The target is a four-helix bundle protein from Bacteroidota, or possibly one domain of that protein. The binding site spans neighbouring helices and the loops at both ends of its chain.

Target sequence: MASIECVEDLQVWQLARDLSFYVKKLTLKGPFLKHFKFSSQITSAAGSTMDNVAEGFERDGNKEFINFLNIAKGSNGEVRSQSYRALDWNYISAEEHEKVLVLTEKLKFKLQGLIRTLKNSGGKGYK

The starting design is an 88-residue minibinder: DLNLFEELSPEDFERLKESYKKATGQPDLSDDEFKEQVDEAFKNGLTDKDFEQFLSIIENAGLSKKSKKSAKNVVSLLYYLGPLPADQ

Backbone model:
Amino acid sequence: MASIECVEDLQVWQLARDLSFYVKKLTLKGPFLKHFKFSSQITSAAGSTMDNVAEGFERDGNKEFINFLNIAKGSNGEVRSQSYRALDWNYISAEEHEKVLVLTEKLKFKLQGLIRTLKNSGGKGYK
Amino acid sequence: DLNLFEELSPEDFERLKESYKKATGQPDLSDDEFKEQVDEAFKNGLTDKDFEQFLSIIENAGLSKKSKKSAKNVVSLLYYLGPLPADQ
């Protein structure tokens, strides 16, 4: 049966990486880039989503993983919220904003599913 | 590591295999072929639709309530902790 050994194999990490990469690309555009504090905030939130998935995975036990996945879910929500400001300030197009909404919604759904599944495992370790 | 078959009795393994054979149209599938197909599917990553099919196969296998819950939990862990398939 399949072995889950590396954080890079996790779909929630891969989705978070896709989000982080896309957010970074958006911040490299003219007026977005020049708003250093905001571009730093949104890239940090996207990176935090990715990093908290990884940290939770590397710690032992379902409780720790759930705790960090919840933090990742929160950071994902921050990116989604910040994308509306990027749209309102004309830093991104409606199409670019829609892609952020799709990515954050998919990641939220997968994080919720994983959290629920880990809670249903009764504290049994997955490693 | 996670193993879908680890907690199944021989009887529940056979029930799950028969449900899988019916759902996939493979009436002559051997035990080893069944295990290999399942392992390959999770190694490559499942689409959301494939995941739903696996849950349905478990639901329809006639397992005890406890075995069914355990099997769905293992499949869900393998799915959520596995990679995204190339077409997602």

All structures here are predicted, and every effect on binding reflects how a model rates the interface, with nothing measured. At the start, the binder's fourth helix lies against target residues K110 to S121, and binder L81 nestles among the target's I4, L10, F65, L114 and Y126. Each mutant is made from the parent sequence, meaning the best binder design so far.

What does Y80->N do? The binder's Y80, in helix 4, rests against target K110, G113 and L114. The mutant is a far poorer predicted binder and is dropped. The model cannot place it with confidence, probably because a small, polar asparagine cannot cover the surface that the ring does.

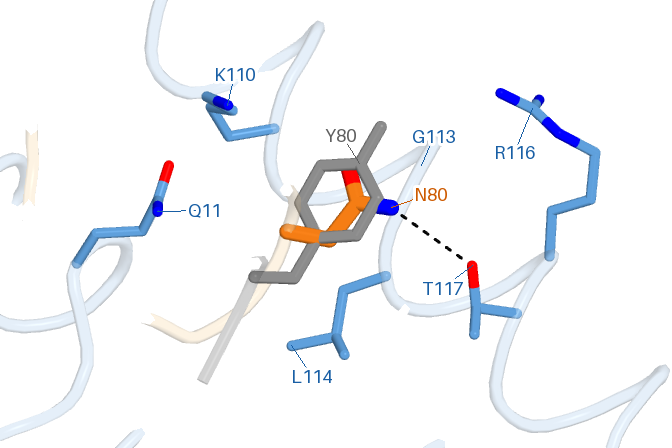
Y80->N, with the old side chain gray, the new one orange and target residues, including K110, G113 and L114, blue. Dashes in these pictures mark polar contacts in a single prediction; the text goes by what most predictions agree on, which may be fewer bonds.

How does L78->Q fare? L78, also in helix 4, only grazes target A2. The mutant is about level by the score, so the parent sequence stays. Glutamine brushes target A2 and Q11. Elsewhere, binder F42 and Y80 pick up target M1 and F109, respectively, while binder G82 loses its backbone hydrogen bond with target Q11. Neither side chain at position 78 seems to engage enough to matter.

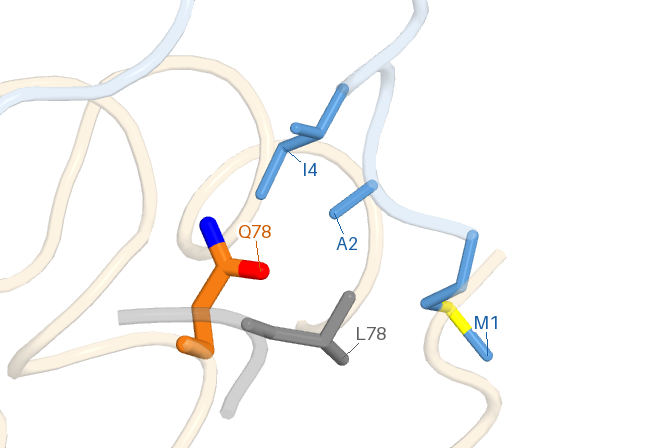
L78->Q beside target M1, A2 and I4.

What happens with L77->I? This helix 4 leucine leans on target T117. The mutant underperforms in silico and is not kept. No reliable bound arrangement emerges, but isoleucine branches closer to the backbone, which may suit both the helix and the local packing less well.

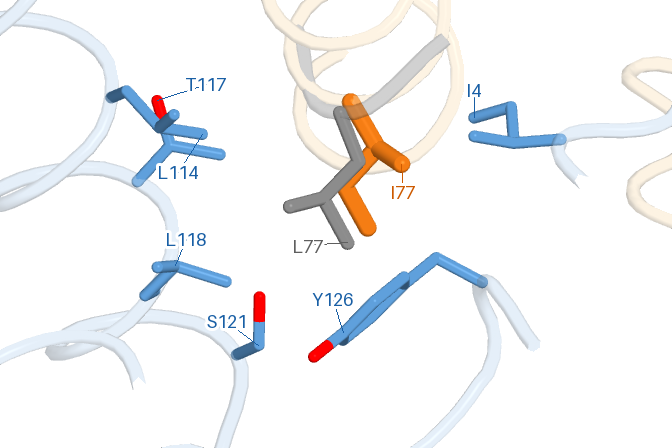
L77->I near target L114, T117, L118 and Y126.

Does S30->D make a difference? S30 sits in a binder loop with no lasting target contact. Predicted binding is essentially unchanged, and serine stays. Aspartate also remains clear of the target, which probably explains the result, although binder D1 loses a hydrogen bond to target S3.

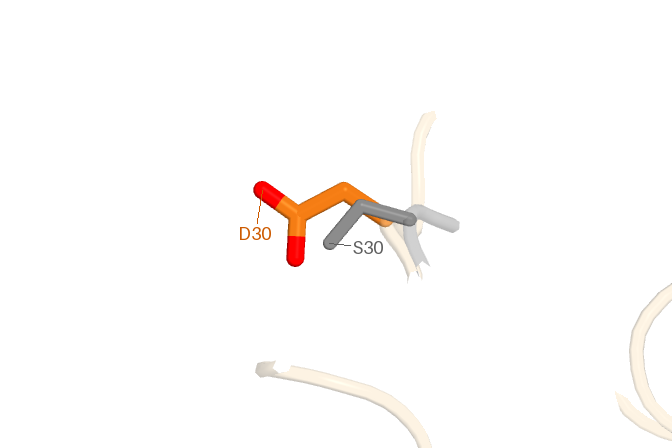
S30->D, with no target residue near enough to show.

What comes of pairing L77->I with P83->L? L77 contacts target T117, while P83, in the loop after helix 4, skims target D9, Q11 and Q14. The pair is far inferior by the score and is discarded, with no trustworthy placement on the target. The drop exceeds that of L77->I alone, suggesting an added cost from P83->L, perhaps because proline steadies the loop.

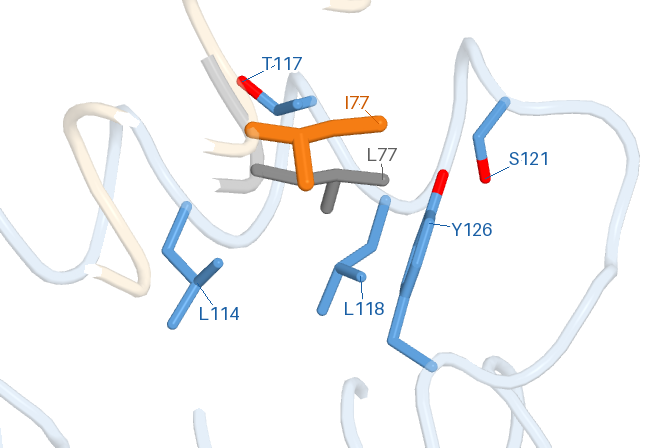
L77->I from this pair, near target T117, L118 and Y126.

What is the effect of Y80->F? The tyrosine lies on target K110, G113 and L114. The mutant is a better predicted binder and becomes the parent sequence. Phenylalanine keeps those partners and adds target F109, which binder Y79 now touches too. Binder F42 gains target M1, while the backbone bond between binder G82 and target Q11 goes. This patch appears to favor an aromatic ring without the polar hydroxyl, and glycine's lack of a side chain may let the ring lie close.

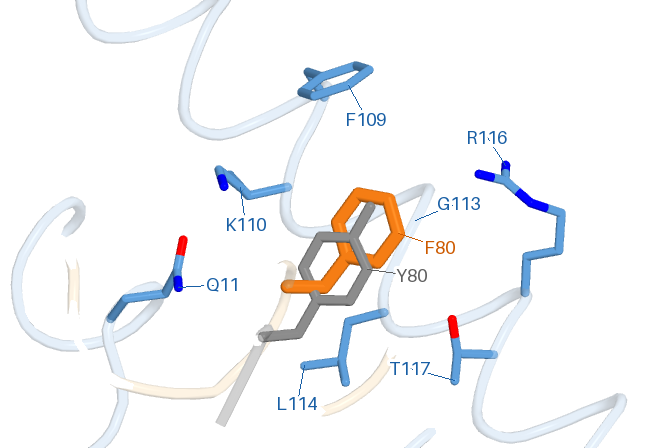
Y80->F with target F109, K110, G113 and L114.

How do K69->H and N73->F do together? Both positions are in helix 4, where K69 just reaches target N120 and N73 rests on target S121. The mutant outperforms the parent sequence in silico, and both mutations carry forward. H69 hydrogen-bonds to the target's N120 backbone and touches its S121, while F73 spreads over target T117, S121 and K124. Binder S70 also gains a hydrogen bond to target K124. Wider coverage of the target's helix end and loop is a plausible cause, though this mutant cannot divide the credit.

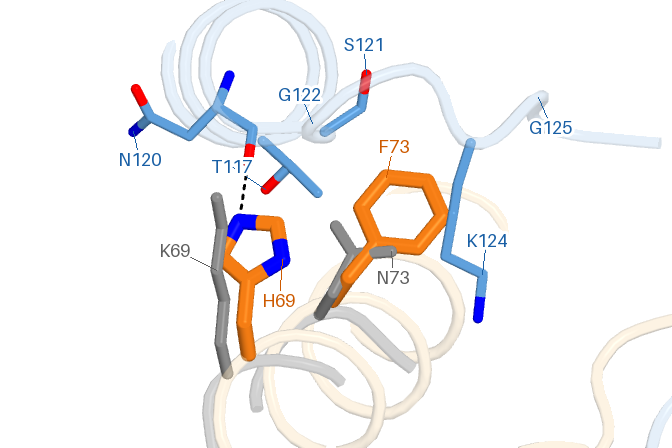
K69->H and N73->F near target T117, N120, S121 and K124.

What about L78->F? The leucine makes only glancing contact with target A2 and Q11. The mutant is superior by the score and takes over as the parent sequence. F78 presses against target A2 and I4, so the larger ring seems to reach a hydrophobic patch that leucine and glutamine largely miss. Binder L2 trades a backbone bond with target A2 for contact with target Y126. Binder D1 loses its bond to target S3, and binder L77 leaves target T117.

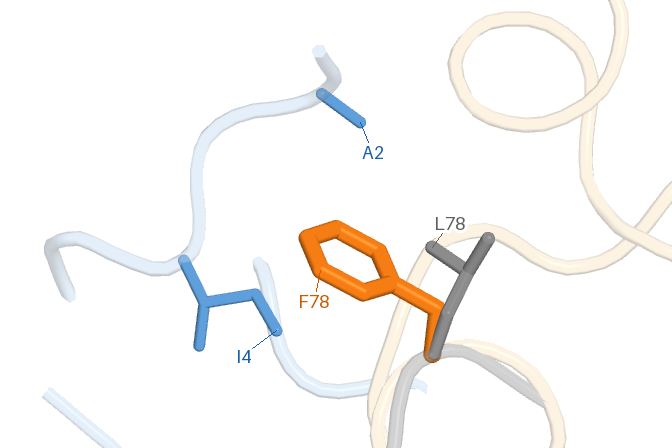
L78->F beside target A2 and I4.

What does L84->R change? L84, in the binder's tail loop, lies against target Q11 and L15. The mutant performs about equally in silico, and leucine is retained. Arginine keeps both contacts and adds a hydrogen bond to target Q14 and a salt bridge with target D18, while binder L2 meets target K127. The new polar bonds may only repay the cost of stripping water from their partners.

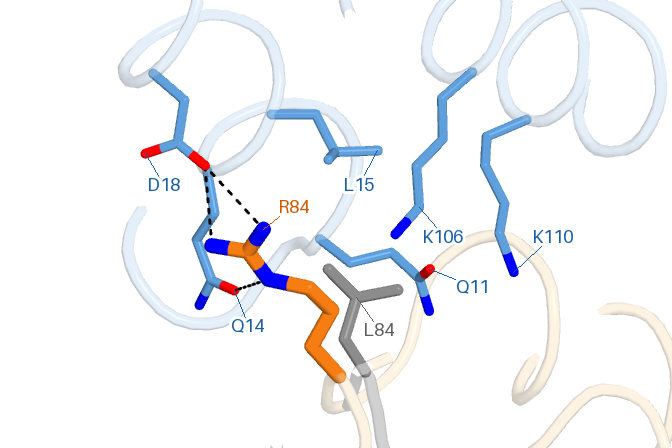
L84->R with target Q11, Q14, L15 and D18.

Does F5->L shift the prediction? F5, in the binder's opening loop, touches target M1 in the starting design but has no stable partner in the present parent sequence. The mutant is a comparable predicted binder and is not adopted. Leucine finds no partner either, so the position probably contributes little here.

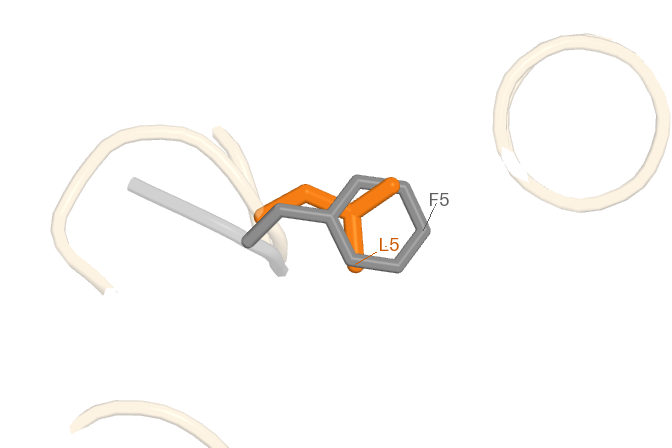
F5->L, with no target residue within drawing range.

How does L77->Y turn out? L77 now sits against target Y126. The mutant is a much poorer predicted binder, so leucine stays. Tyrosine touches target I4 and Y126 and hydrogen-bonds to the latter's backbone, but binder L2, H69 and F78 lose their packing against target Y126, S121 and I4, respectively. The bulky ring may win its own contacts by displacing others.

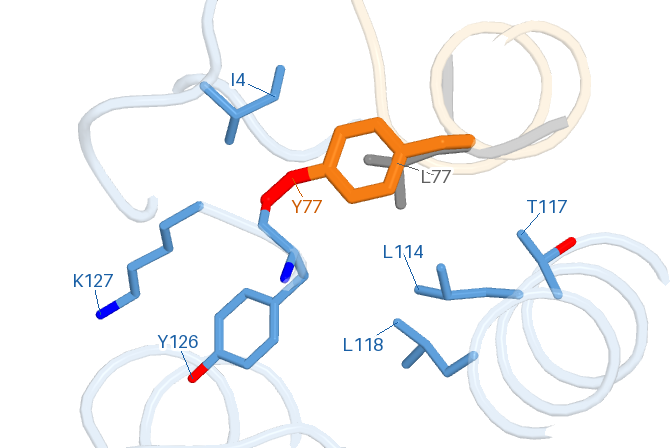
L77->Y among target I4, T117, L118 and Y126.

What follows from L77->I with P83->S? In the parent sequence, L77 touches target Y126 and P83 touches target A2. The pair is inferior by the score and is set aside. I77 contacts target T117 and Y126, while S83 merely brushes target D9 and Q11. Binder D39, F78 and L81 gain contacts, but binder F42 loses target M1. Either mutation could be responsible, and the contacts do not settle which.

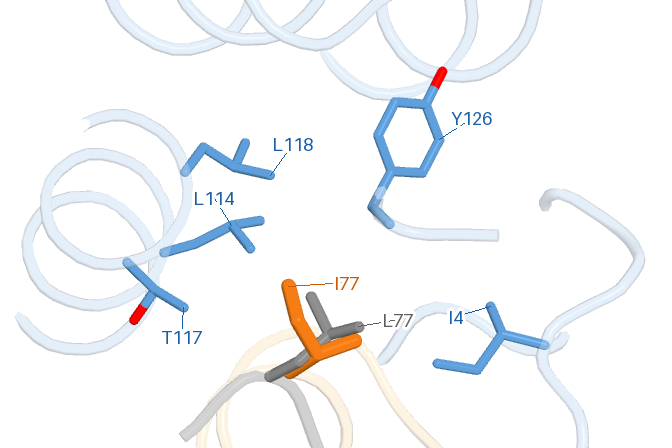
L77->I from this pair, near target I4, T117 and Y126.

What does the reversal F73->N show? F73 covers target T117, S121, K124 and G125. The mutant underperforms heavily in silico, and phenylalanine stays. Asparagine retains only target S121, against which binder H69 no longer packs. Binder L77 and L81 regain target T117 and Y126, respectively, without making up the loss. Because only position 73 changes, the ring evidently matters in its own right, probably through its broad coverage.

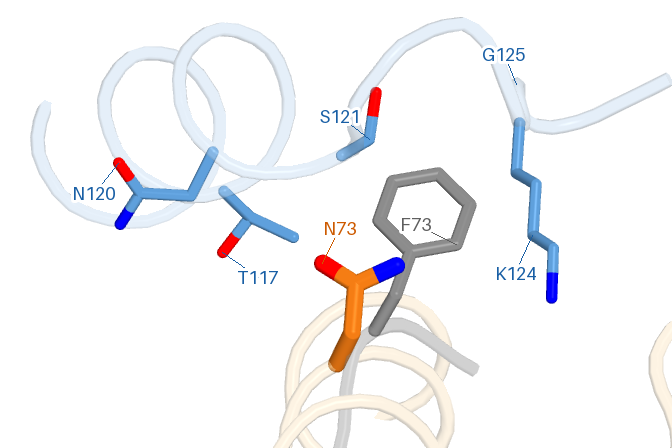
F73->N with target T117, S121, K124 and G125.

How does P83->N compare? The loop proline rests on target A2. The mutant is a poorer predicted binder and is not carried forward. Asparagine only skims target D9 and Q11, and binder F42 parts from target M1. This resembles the serine mutant and supports the idea that proline's rigid ring holds the loop in a useful shape.

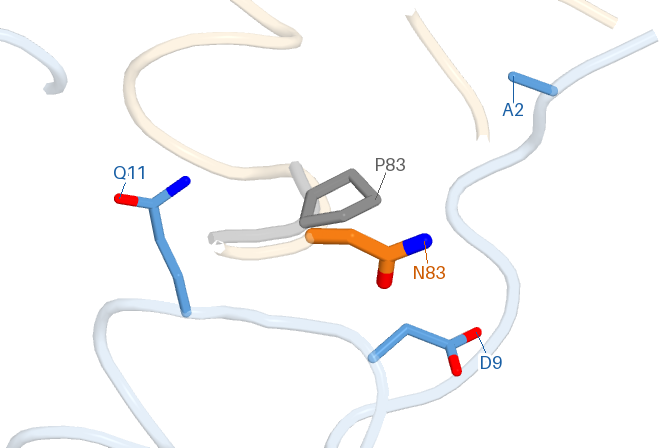
P83->N near target A2, D9 and Q11.

What do D39->L and F42->Y do in helix 2? D39 lightly touches target M1, and F42 packs against it. The mutant underperforms in silico, leaving the parent sequence in place. L39 grazes target A2, and Y42 has no consistent contact. Binder L2 loses target Y126, and binder D1 comes near the like-charged target E5. Lost packing and charge repulsion may both contribute, but neither mutation can be singled out.

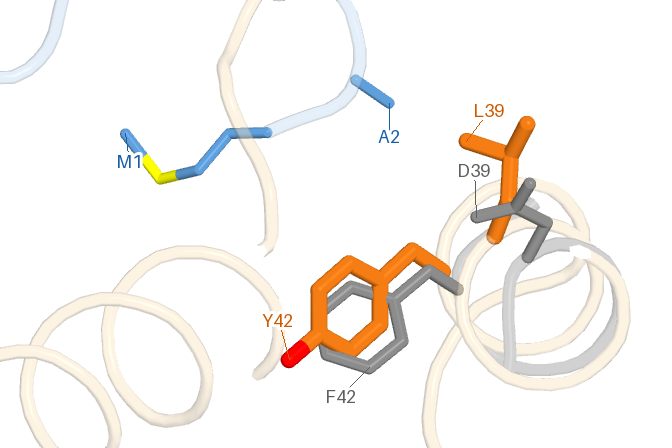
D39->L and F42->Y beside target M1 and A2.

What results from L77->R with L84->N? L77 lies on target Y126, and L84 on target Q11 and L15. The mutant is far inferior by the score and is dropped. Its position on the target is too uncertain to read contacts from. A charge in the largely hydrophobic surroundings of position 77 is a plausible cause, though asparagine at 84 may cost packing too.

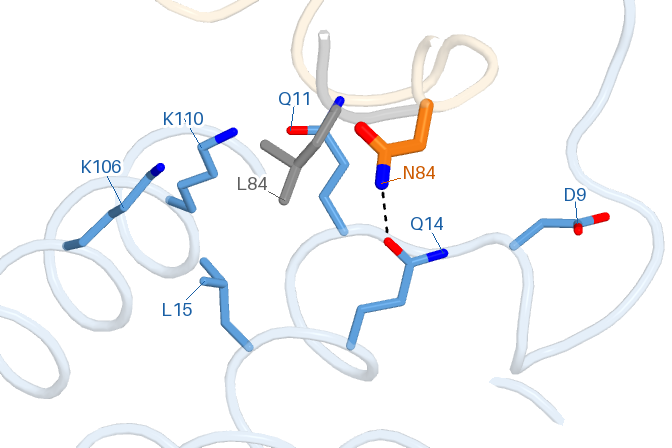
L84->N from this pair, near target Q11, Q14 and L15.

What if F73->N is combined with F80->Y? F73 spans target T117, S121, K124 and G125, and F80 sits on target F109, K110, G113 and L114. The mutant is a far poorer predicted binder, so both phenylalanines stay. N73 again keeps only target S121, while Y80 preserves the ring's contacts and hydrogen-bonds to target R116. F73->N alone causes a large drop and could account for this one, leaving the tyrosine's share unclear.

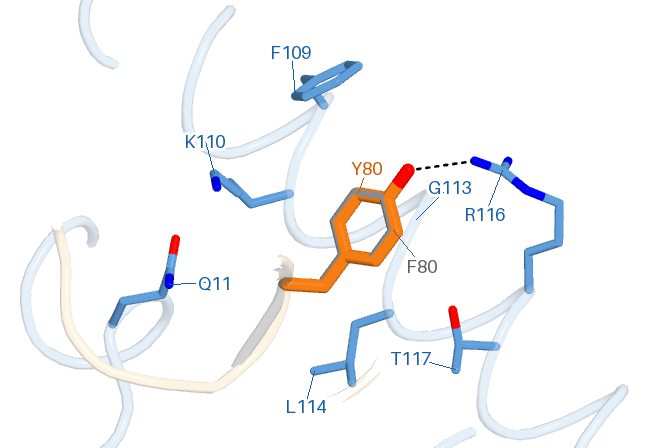
F80->Y from this pair, with target F109, K110, L114 and R116.

How does F80->N fare alongside L81->K? F80 covers target F109, K110, G113 and L114. Its helix 4 neighbour L81 fits among target I4, L10, F65 and L114 and shares a backbone hydrogen bond with target Q11. The mutant underperforms severely in silico and is rejected, with no dependable complex predicted. Burying lysine in a hydrophobic pocket is probably costly, but asparagine at 80 is already damaging in the starting design, so lysine's own effect is unknown.

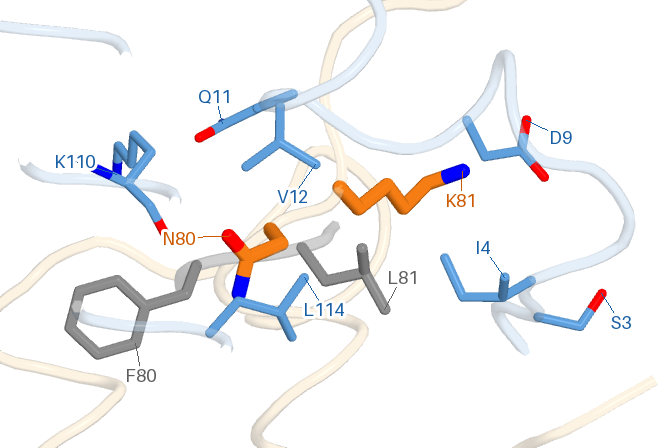
F80->N and L81->K near target I4, Q11, K110 and L114.

The best design overall carries K69->H, N73->F, L78->F and Y80->F. It is a far better predicted binder than the starting design, and its interface is modelled with confidence.

Final sequence: DLNLFEELSPEDFERLKESYKKATGQPDLSDDEFKEQVDEAFKNGLTDKDFEQFLSIIENAGLSKKSKHSAKFVVSLFYFLGPLPADQ

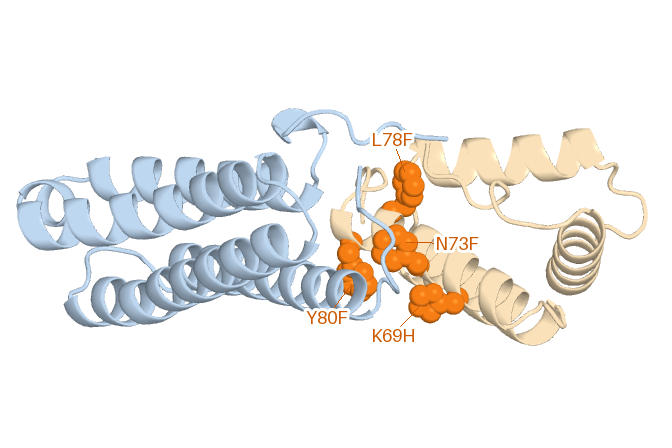
The final complex, with the target pale blue, the binder pale orange and side chains that differ from the start as orange spheres.

What, then, does this target want from a binder? The predictions favor a largely hydrophobic face on helix 4, with phenylalanine at 73 over target T117 and the following loop, at 78 against target A2 and I4, and at 80 on target F109, K110, G113 and L114. Leucine is the preferred residue tried at binder position 77, as is proline at 83. The best design also keeps binder L81 in the pocket formed by target I4, L10, F65 and L114, binder H69 at target N120 and binder F42 on target M1, though none of these is tested alone. Binder position 84 accepts leucine or arginine, both able to lie along target Q11 and L15.

The predictions disfavor asparagine at 73, 80 or 83 and isoleucine or tyrosine at 77. They also argue against positive charges at 77 or 81, though only through paired mutations. Mutations away from the interface change little, and an added hydrogen bond or salt bridge guarantees nothing. Predicted binding gains most where well-fitted aromatic rings extend the packing on the target.